# Fitting a minibinder to 4-carboxymuconolactone decarboxylase

How do you grip a surface where charged side chains stand right beside small nonpolar ones? That was the problem posed by this mostly helical site on bacterial 4-carboxymuconolactone decarboxylase. Covering its alanines and valines meant approaching its aspartates and arginines, and a charge is costly to bury without a partner.

Here is the target: MSAPDDRQGPTTDEERRAAGMRVRREVLGDAHVDRAVAAVTPLTADFQDFITRVAWGDLWQRPGLDRRTRSMLTLAITASLRHWDEFALHVKAAVHNGLTDDEIAEVCLHTAVYAGVPAANHALAVAKPILAELRAEG

And here is the 78-residue starting binder: SVVEDFKGPGAEEILALLREYAQEEAKKRGLSELMAEELFEAQASAAKYEGKKPGESPEEWFERVIKILSEGSNVQNV

The two are predicted to dock like this:
């Protein structure tokens, strides 16, 4: 089985799923992915397969932006749209992918200008205890 | 795969326990055989990550891993 070329991700659904699971673990961490897979039900299985192939097996593999940049975009979008569960997950992912507390704060400052101070204030309130916990563990 | 790299004292025993458990859980939930294998792989990954504690039996290791996996936060998020 040959790898896809540099311009394209995997070519079959099976290849996209396998690559997607690998990327998902690299971005979100093994512990999170193991819990997500362990929680799967018939209701959620197709959605999880779709996200694994499309988000992780396609979007997050694209060479046009690196993972740090994609993390920053994800934080800004989820904070702007008030998807707080996803924002919290991606604060953890951003730390796992090497973003500093200062870089995460910069994303929130940017969000304040373009999506509003209330969204940014809440984003910082969500991020603060997560970052404190992660730094105490490390 | 995680199974191919999972070695050491008690590894075969916990993998056998996890495989039986994953098959039973998949039946209870109505999951396909493919999803049952993925469930087993995730459980094996968690067992590898946690590692066996000194003096812990494979059954105790198994139960600790299953408990950890059941105590997660909302994990359906992207």
């Amino acid at each position: 089985m040959s790898a896809p070329d540099d311009r394209q991700g995997p070519t079959t659904d099976e290849e996209r799923r396998a690559a997607g699971m690998r990327v998902r673990r690299e971005v979100l961490g093994d512990a999170h992915v193991d819990r997500a897979v362990a929680a799967v039900t018939p209701l959620t299985a197709d959605f999880q397969d779709f996200i694994t192939r499309v988000a992780w097996g396609d979007l997050w593999q694209r060479p046009g932006l690196d993972r740090r940049t994609r993390s920053m975009l994800t934080l800004a979008i989820t904070a702007s749209l008030r998807h707080w569960d996803e924002f919290a997950l991606h604060v953890k992912a951003a730390v796992h992918n090497g973003l500093t507390d200062d870089e995460i704060a910069e994303v929130c400052l940017h969000t304040a200008v373009y999506a509003g101070v209330p969204a940014a204030n809440h984003a910082l309130a969500v991020a603060k205890p997560i970052l404190a916990e992660l730094r105490a563990e490390g | 795969s995680v199974v191919e790299d999972f070695k050491g004292p008690g590894a075969e025993e916990i993998l056998a326990l996890l495989r039986e458990y994953a098959q039973e859980e998949a039946k209870k939930r109505g999951l396909s055989e493919l999803m049952a294998e993925e469930l087993f792989e995730a459980q094996a990954s968690a067992a590898k990550y946690e590692g066996k504690k000194p003096g812990e039996s494979p059954e105790e290791w198994f139960e600790r891993v299953i408990k950890i996996l059941s105590e997660g936060s909302n994990v359906q998020n992207v």

Whenever I describe a structure or an effect on binding, I mean something computed, never measured.

The binder laid its second helix across the target's Asp34, Val37 and Ala38, with a loop and its C-terminal tail making further contacts. I'll compare each mutant with the reference, the best design up to that point, beginning with this one.

## E38L

The E38L mutant was predicted to bind more weakly than the reference. Glu38, on the binder's second helix, had formed a salt bridge with the target's Arg17. Leucine had no charge to offer and only grazed the target's Val37. The binder's Gln76 gained contacts with the target's His32 and Asp85, apparently too little to compensate.

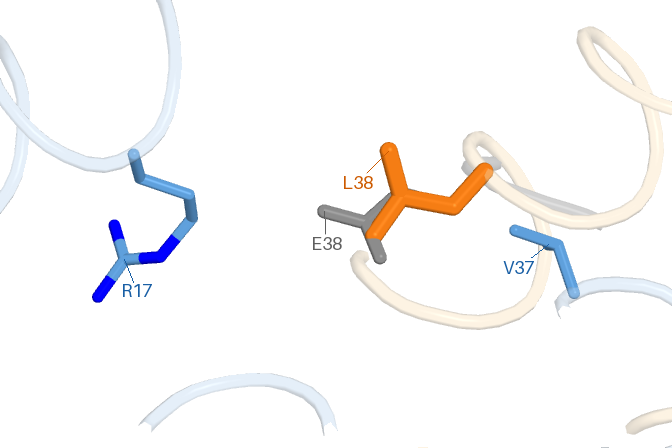
E38L is shown near the target's Arg17 and Val37, with the old side chain gray, the new one orange and target residues blue. Dashes in these pictures mark polar contacts in a single prediction; the description keeps to bonds found in a majority of the models.

## N77H

The binder's tail was changed by N77H, with no net effect on predicted binding. Asparagine had rested against the target's Glu86, whereas histidine lay against its Ile51. It looked like an even trade, and the reference stood.

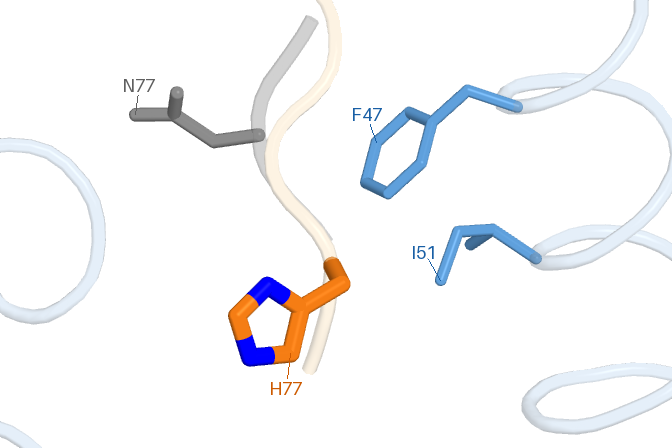
N77H is shown near the target's Phe47 and Ile51, with the old binder superimposed on the new pose.

## L31Y and A46L

Introducing L31Y and A46L greatly decreased predicted affinity. The binder's loop residue Leu31 had nestled against the target's Val40, Thr41 and Pro42. Ala46, on the second helix, had touched the target's Asp34 and hydrogen-bonded to it through the backbone. The mutant could not be placed reliably, so crowding by the larger side chains is only a guess.

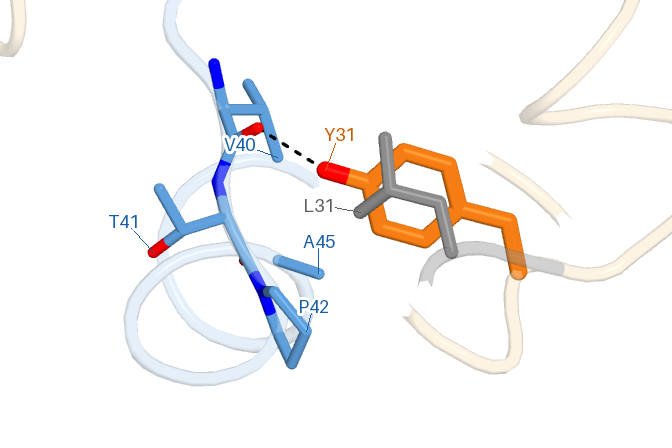
L31Y is shown with the target's Val40, Thr41, Pro42 and Ala45.

## E38Y and A42Y

The mutant carrying E38Y and A42Y was expected to bind far more weakly than the reference. One tyrosine replaced the partner of the target's Arg17, and the other replaced a second-helix alanine that had sat against the target's Asp34 and Val37. No dependable pose emerged. Perhaps a ring could not fit where a methyl group had been.

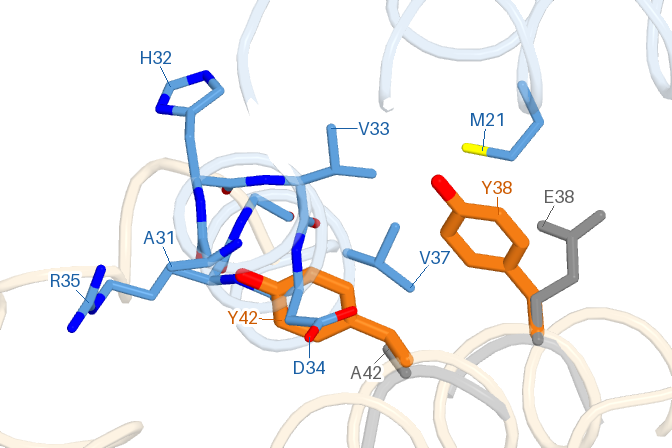
E38Y and A42Y are overlaid on the earlier pose, near target residues including Asp34 and Val37.

## A42R and V75Y

The binder was changed by A42R and V75Y, and what followed was a severe loss of predicted binding. Again the binder's small Ala42 grew, this time together with Val75, a tail residue that had only brushed the target's Arg24, Ala36 and Ala39. With the pose uncertain and the swaps paired, I cannot divide the blame.

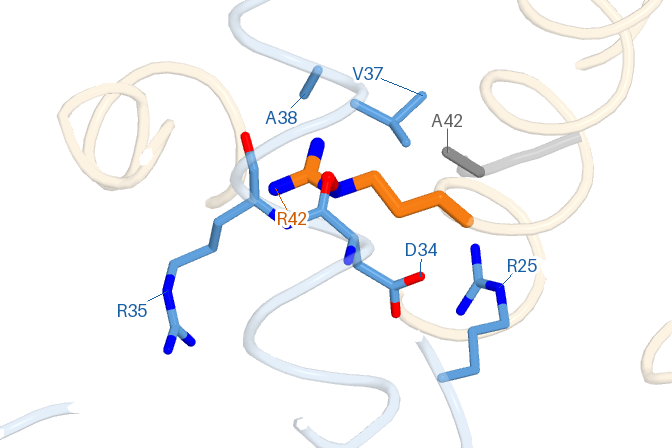
A42R is shown among the target's Arg25, Asp34, Val37 and Ala38.

## L31F and L69E

Introducing L31F and L69E sharply lowered computed affinity. Leu69, on the binder's third helix, had covered the target's Asp34, Arg35 and Ala38. A glutamate there might repel that aspartate, and phenylalanine might fit poorly beside the target's Val40, but there was no trustworthy pose to check either idea against.

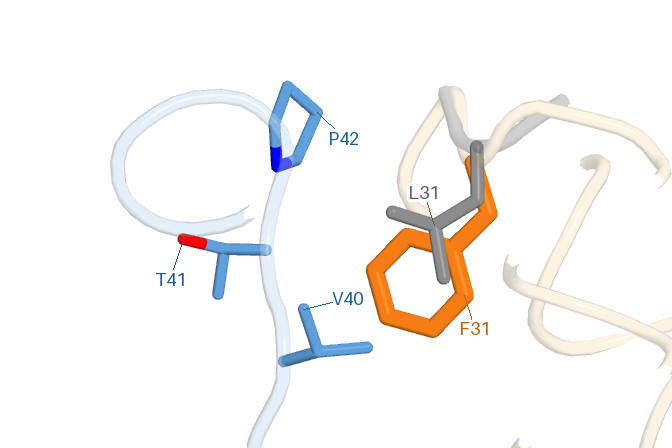
L31F is overlaid on the earlier pose, beside the target's Val40, Thr41 and Pro42.

## E71Q and V75P

The mutant with E71Q and V75P was predicted to bind more strongly, and it became the reference. In the binder's tail, Pro75 settled onto the target's Ala39, which valine had only skimmed, and Asn77 gained packing against the target's Leu89. The binder's Glu71 had made no steady contact, while Gln71 just reached the target's Arg35. Proline restricts the backbone and may have steadied the tail, although neither swap was tested alone.

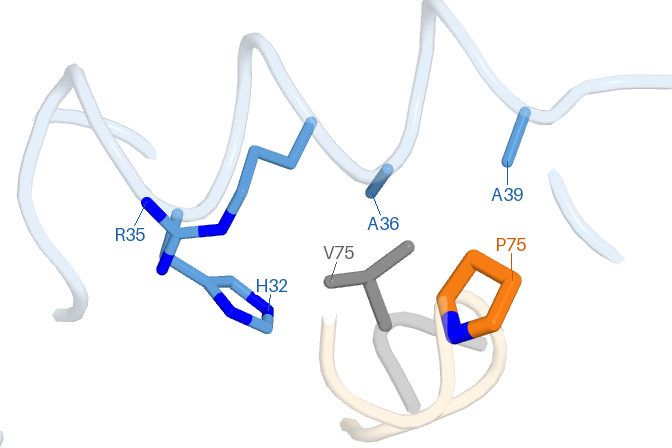
V75P is shown with the target's His32, Arg35, Ala36 and Ala39.

## L31W

The binder was changed by L31W, and predicted binding was badly impaired. Of leucine's target partners, Val40, Thr41 and Pro42, tryptophan kept only Val40. The binder's Arg29 also lost its hydrogen bond to the target's Ala38 backbone, and its Asn77 came off the target's Asp85. Here we have an isolated swap, and it suggested that this loop needed leucine's shape more than extra hydrophobic area.

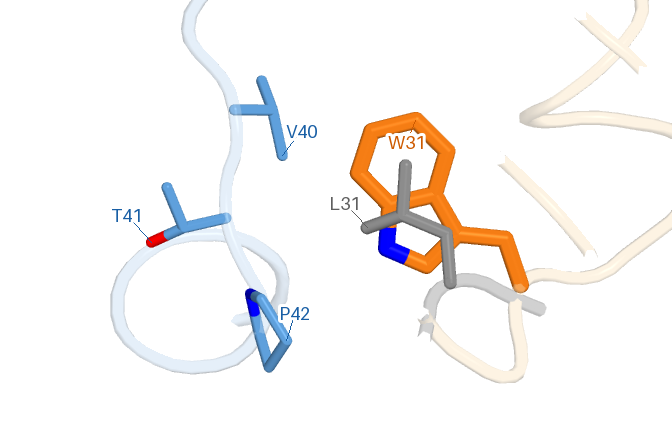
L31W is shown against the target's Val40, Thr41 and Pro42.

## Y49R

Introducing Y49R into the second helix increased predicted affinity, and the swap was carried forward. Tyrosine had leaned on the target's Ala31. Arginine kept that contact, added packing against the target's Asp30 and formed a salt bridge with its Asp34. A long, positive side chain plausibly suited this acidic patch.

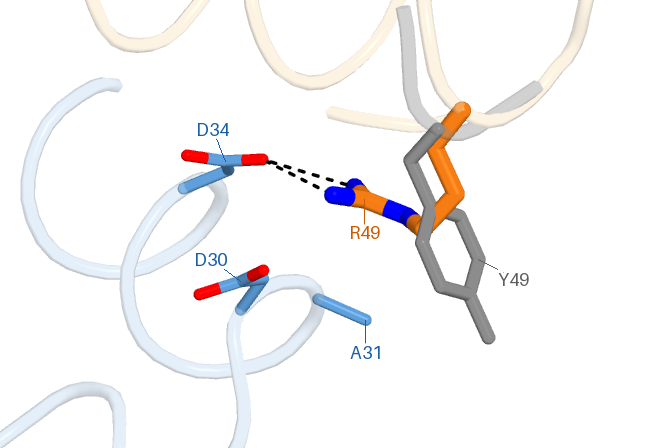
Y49R is shown with the target's Asp30, Ala31 and Asp34.

## M35Q and E38A

The mutant with M35Q and E38A was expected to bind on par with the reference, and it was not kept. Met35, on the binder's second helix, had contacted the target's Val40 and Ala45, whereas glutamine scarcely reached Ala45. The binder's Ala38 gave up the salt bridge to the target's Arg17. These lost contacts don't explain the unchanged outcome.

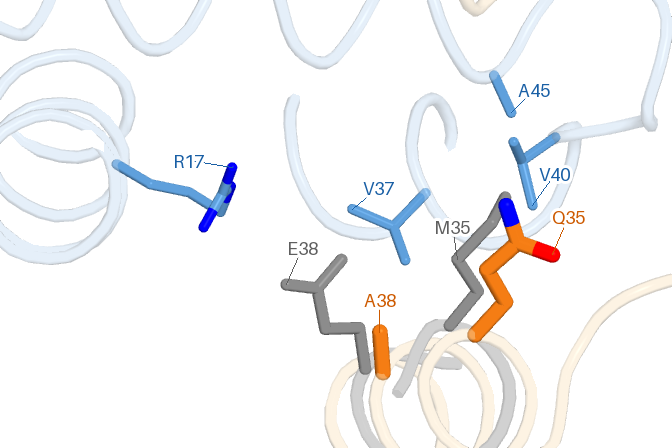
M35Q and E38A are shown near the target's Arg17, Val37, Val40 and Ala45.

## E38L in the Gln71, Pro75 and Arg49 background

The updated binder was changed by E38L, and what followed was weaker predicted binding. As before, the bridge to the target's Arg17 gave way to a glancing contact with its Val37. The binder's Met35, Gln76 and Asn77 also lost packing against the target's Ala45, Thr44 and Asp85, respectively. Since alanine had just been tolerated here, the missing charge was probably not the whole story.

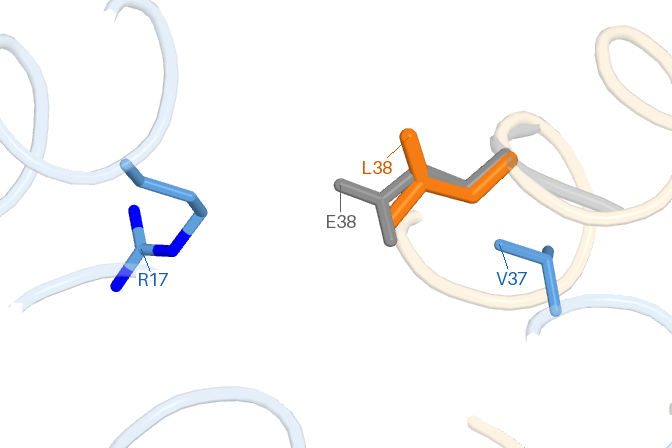
E38L is shown beside the target's Arg17 and Val37.

## L69W and Q76Y

Introducing L69W and Q76Y greatly reduced modelled affinity. The binder's Gln76 had hydrogen-bonded to the target's Ala36 backbone, Thr44 and Gln48, while tyrosine merely rested on Thr44. The binder's Trp69 touched the target's Ala31 and Arg35 but left Asp34 and Ala38, and the second helix lost some packing too, despite a new contact with the target's Arg17. Either ring may have disturbed the fit.

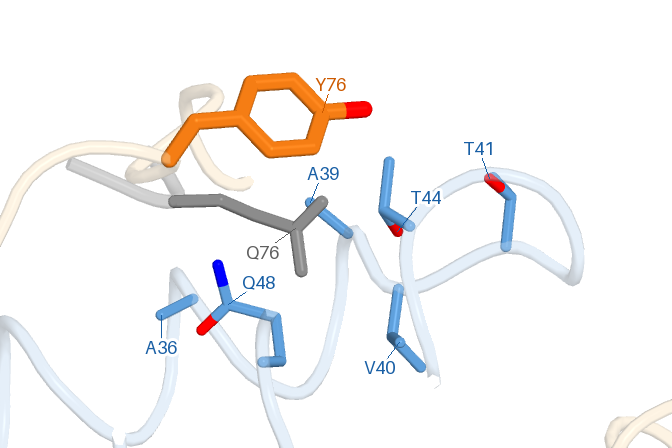
Q76Y is shown among the target's Ala36, Ala39, Thr44 and Gln48.

## R29L and V78L

The mutant with R29L and V78L was predicted to bind less well than the reference. At the binder's tip, Leu78 preserved valine's contacts with the target's Ile51 and His90. On the first helix, Arg29 had hydrogen-bonded to the backbone of the target's Ala38 and Val40, which a leucine side chain cannot do. Leu29 instead lay on the target's Pro42, and the binder's Leu31 lost its packing. That makes R29L the likelier cause, without proving it.

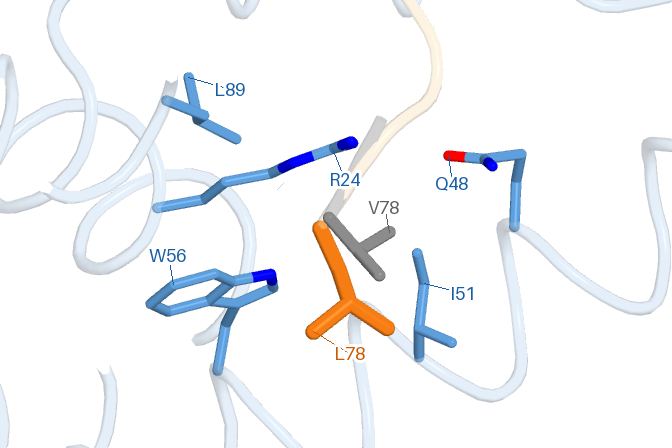
V78L is shown with the target's Gln48, Ile51, Trp56 and Leu89.

## A42H and Q76W

The binder was changed by A42H and Q76W, and predicted binding fell steeply. Rings replaced both the methyl group facing the target's Asp34 and Val37 and the amide bonded to its Ala36 and Thr44. Crowding seems plausible, but the mutant's position on the target remained unresolved.

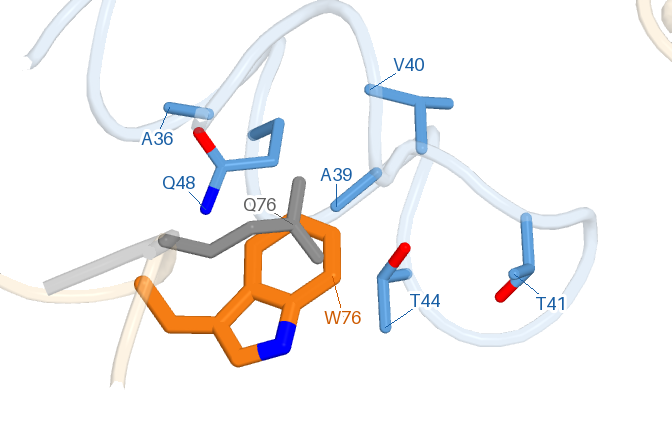
Q76W is shown near the target's Ala36, Ala39, Thr44 and Gln48.

## G30V and P75G

Introducing G30V and P75G cut predicted affinity by a wide margin. Binder loop position 30 hardly met the target's Pro42, before or after. The binder's Pro75 had pressed against the target's Arg35 and Ala39, whereas glycine made only faint contacts. Tail hydrogen bonds to the target's Asp85 and Ala36 disappeared, as did the bridge to its Arg17. A floppier tail would fit this picture, though valine could also have strained the loop.

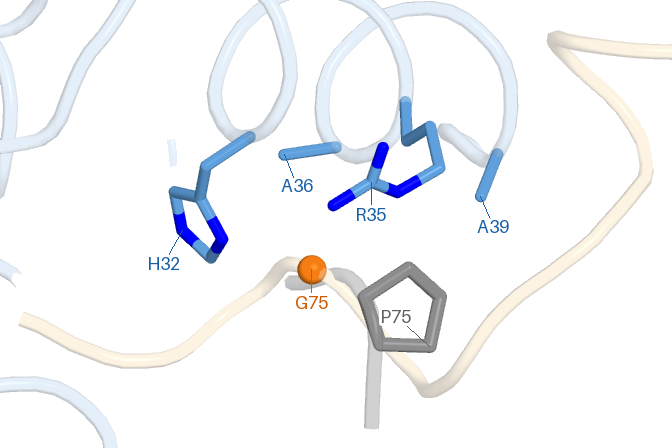
P75G is shown with the target's His32, Arg35, Ala36 and Ala39.

## L18A and M35N

The mutant with L18A and M35N was expected to bind more tightly, and both swaps entered the reference. Position 18, on the binder's first helix, had no lasting target contact in either form. The binder's Asn35 stayed against the target's Val40 but let go of its Ala45. The contacts don't account for this gain.

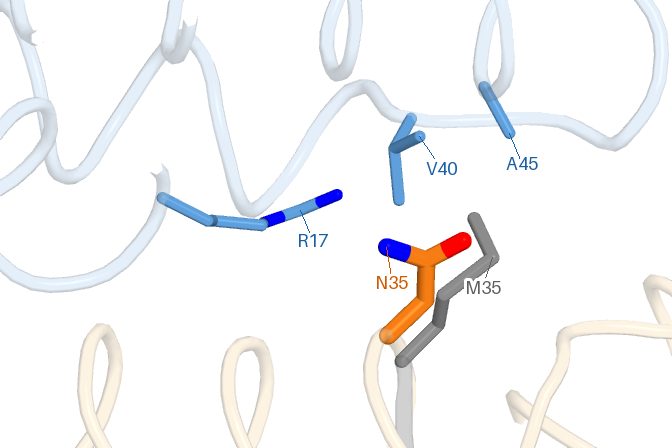
M35N is shown near the target's Arg17, Val40 and Ala45.

## E38Q and Q76V

The binder was changed by E38Q and Q76V, with little net effect on predicted binding, so the reference stayed. Its Gln38 made no salt bridge, and its Val76 exchanged glutamine's network for a backbone hydrogen bond to the target's His32 and packing against Glu86. Elsewhere, hydrogen bonds to the target's Asp85 vanished while others formed to its Arg24 and Arg25. The rearrangement may have offset the losses.

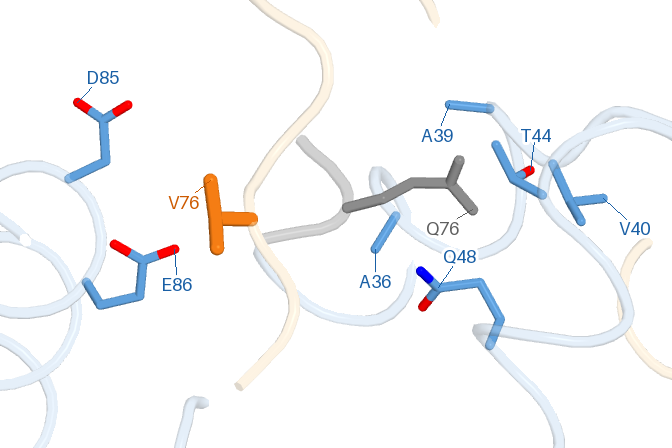
Q76V is shown among the target's Ala36, Thr44, Gln48, Asp85 and Glu86.

## G30I and Q76W

Introducing G30I and Q76W drastically decreased computed affinity. The binder's Gly30 had lain at the edge of the target's Pro42, and its Gln76 among the target's Ala36, Ala39 and Gln48. No convincing pose was found. Aromatic residues at binder position 76 had now repeatedly accompanied large losses, though always alongside another swap.

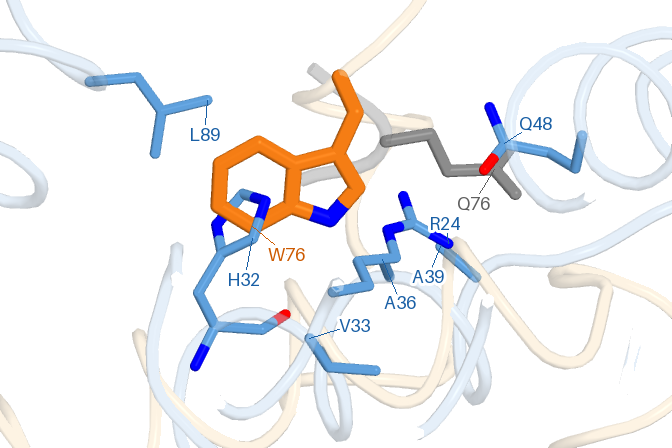
Q76W is overlaid on the earlier pose, near the target's His32, Ala36, Ala39 and Gln48.

## V78K

The V78K mutant was predicted to bind far more weakly than the reference. The binder's terminal valine had packed against the target's Ile51 and made a backbone hydrogen bond to its His90. Lysine kept neither contact, the pose shifted, and links to the target's Arg17, Arg35 and Asp85 were lost. A charged side chain probably could not settle into this largely nonpolar spot.

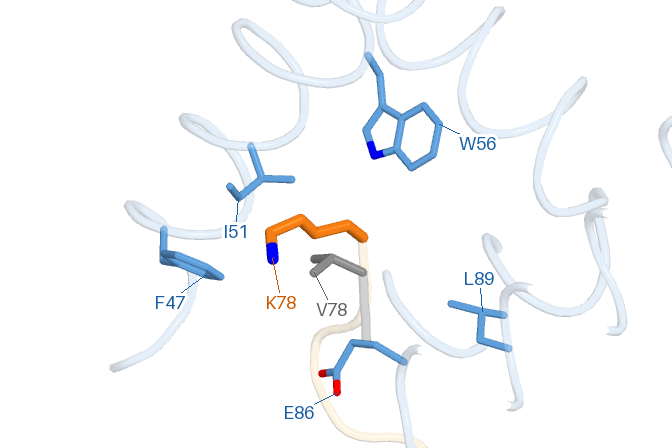
V78K is shown with the target's Phe47, Ile51, Trp56, Glu86 and Leu89.

## L18A, M35N, Y49R, E71Q and V75P together

The best design carried these five swaps and was predicted to bind far better than the starting binder, with a confidently modelled interface.

Here is its sequence: SVVEDFKGPGAEEILALAREYAQEEAKKRGLSELNAEELFEAQASAAKREGKKPGESPEEWFERVIKILSQGSNPQNV

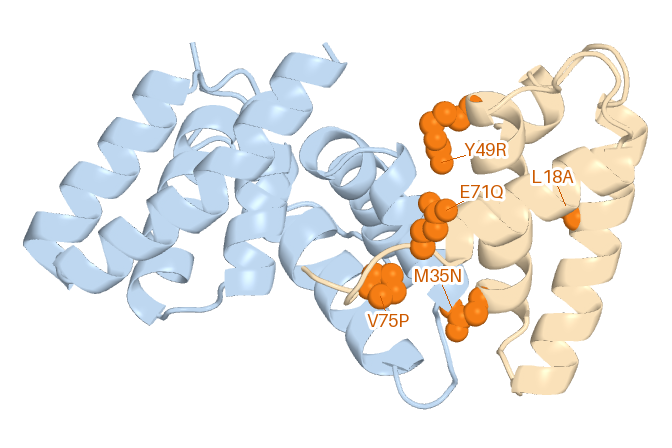
The final complex is shown with the target pale blue, the binder pale orange and the side chains changed from the start as orange spheres.

So what does this target want? Around its Asp34, the predictions favored a binder with arginine at 49 to pair with the charge, a small alanine at 42, a hydrogen-bonding serine at 45 and leucines at 39 and 69. Near the target's Val40, they favored the binder's Arg29 for backbone hydrogen bonds and Leu31 for packing, with Asn35 arriving alongside Ala18. In the binder's tail, they favored proline at 75, introduced with Gln71, and a nonpolar residue such as valine at 78 against the target's Ile51.

The binder's Glu38 and Gln76 made good polar contacts, yet could be replaced in certain pairs at no predicted cost. The clearest things to avoid were tryptophan at 31, leucine at 38 and lysine at 78, each tested alone. On the weaker evidence of paired swaps, the predictions also disfavored larger residues at 30 and 42, aromatic rings at 31 and 76, glycine at 75, and charge or bulk at 69.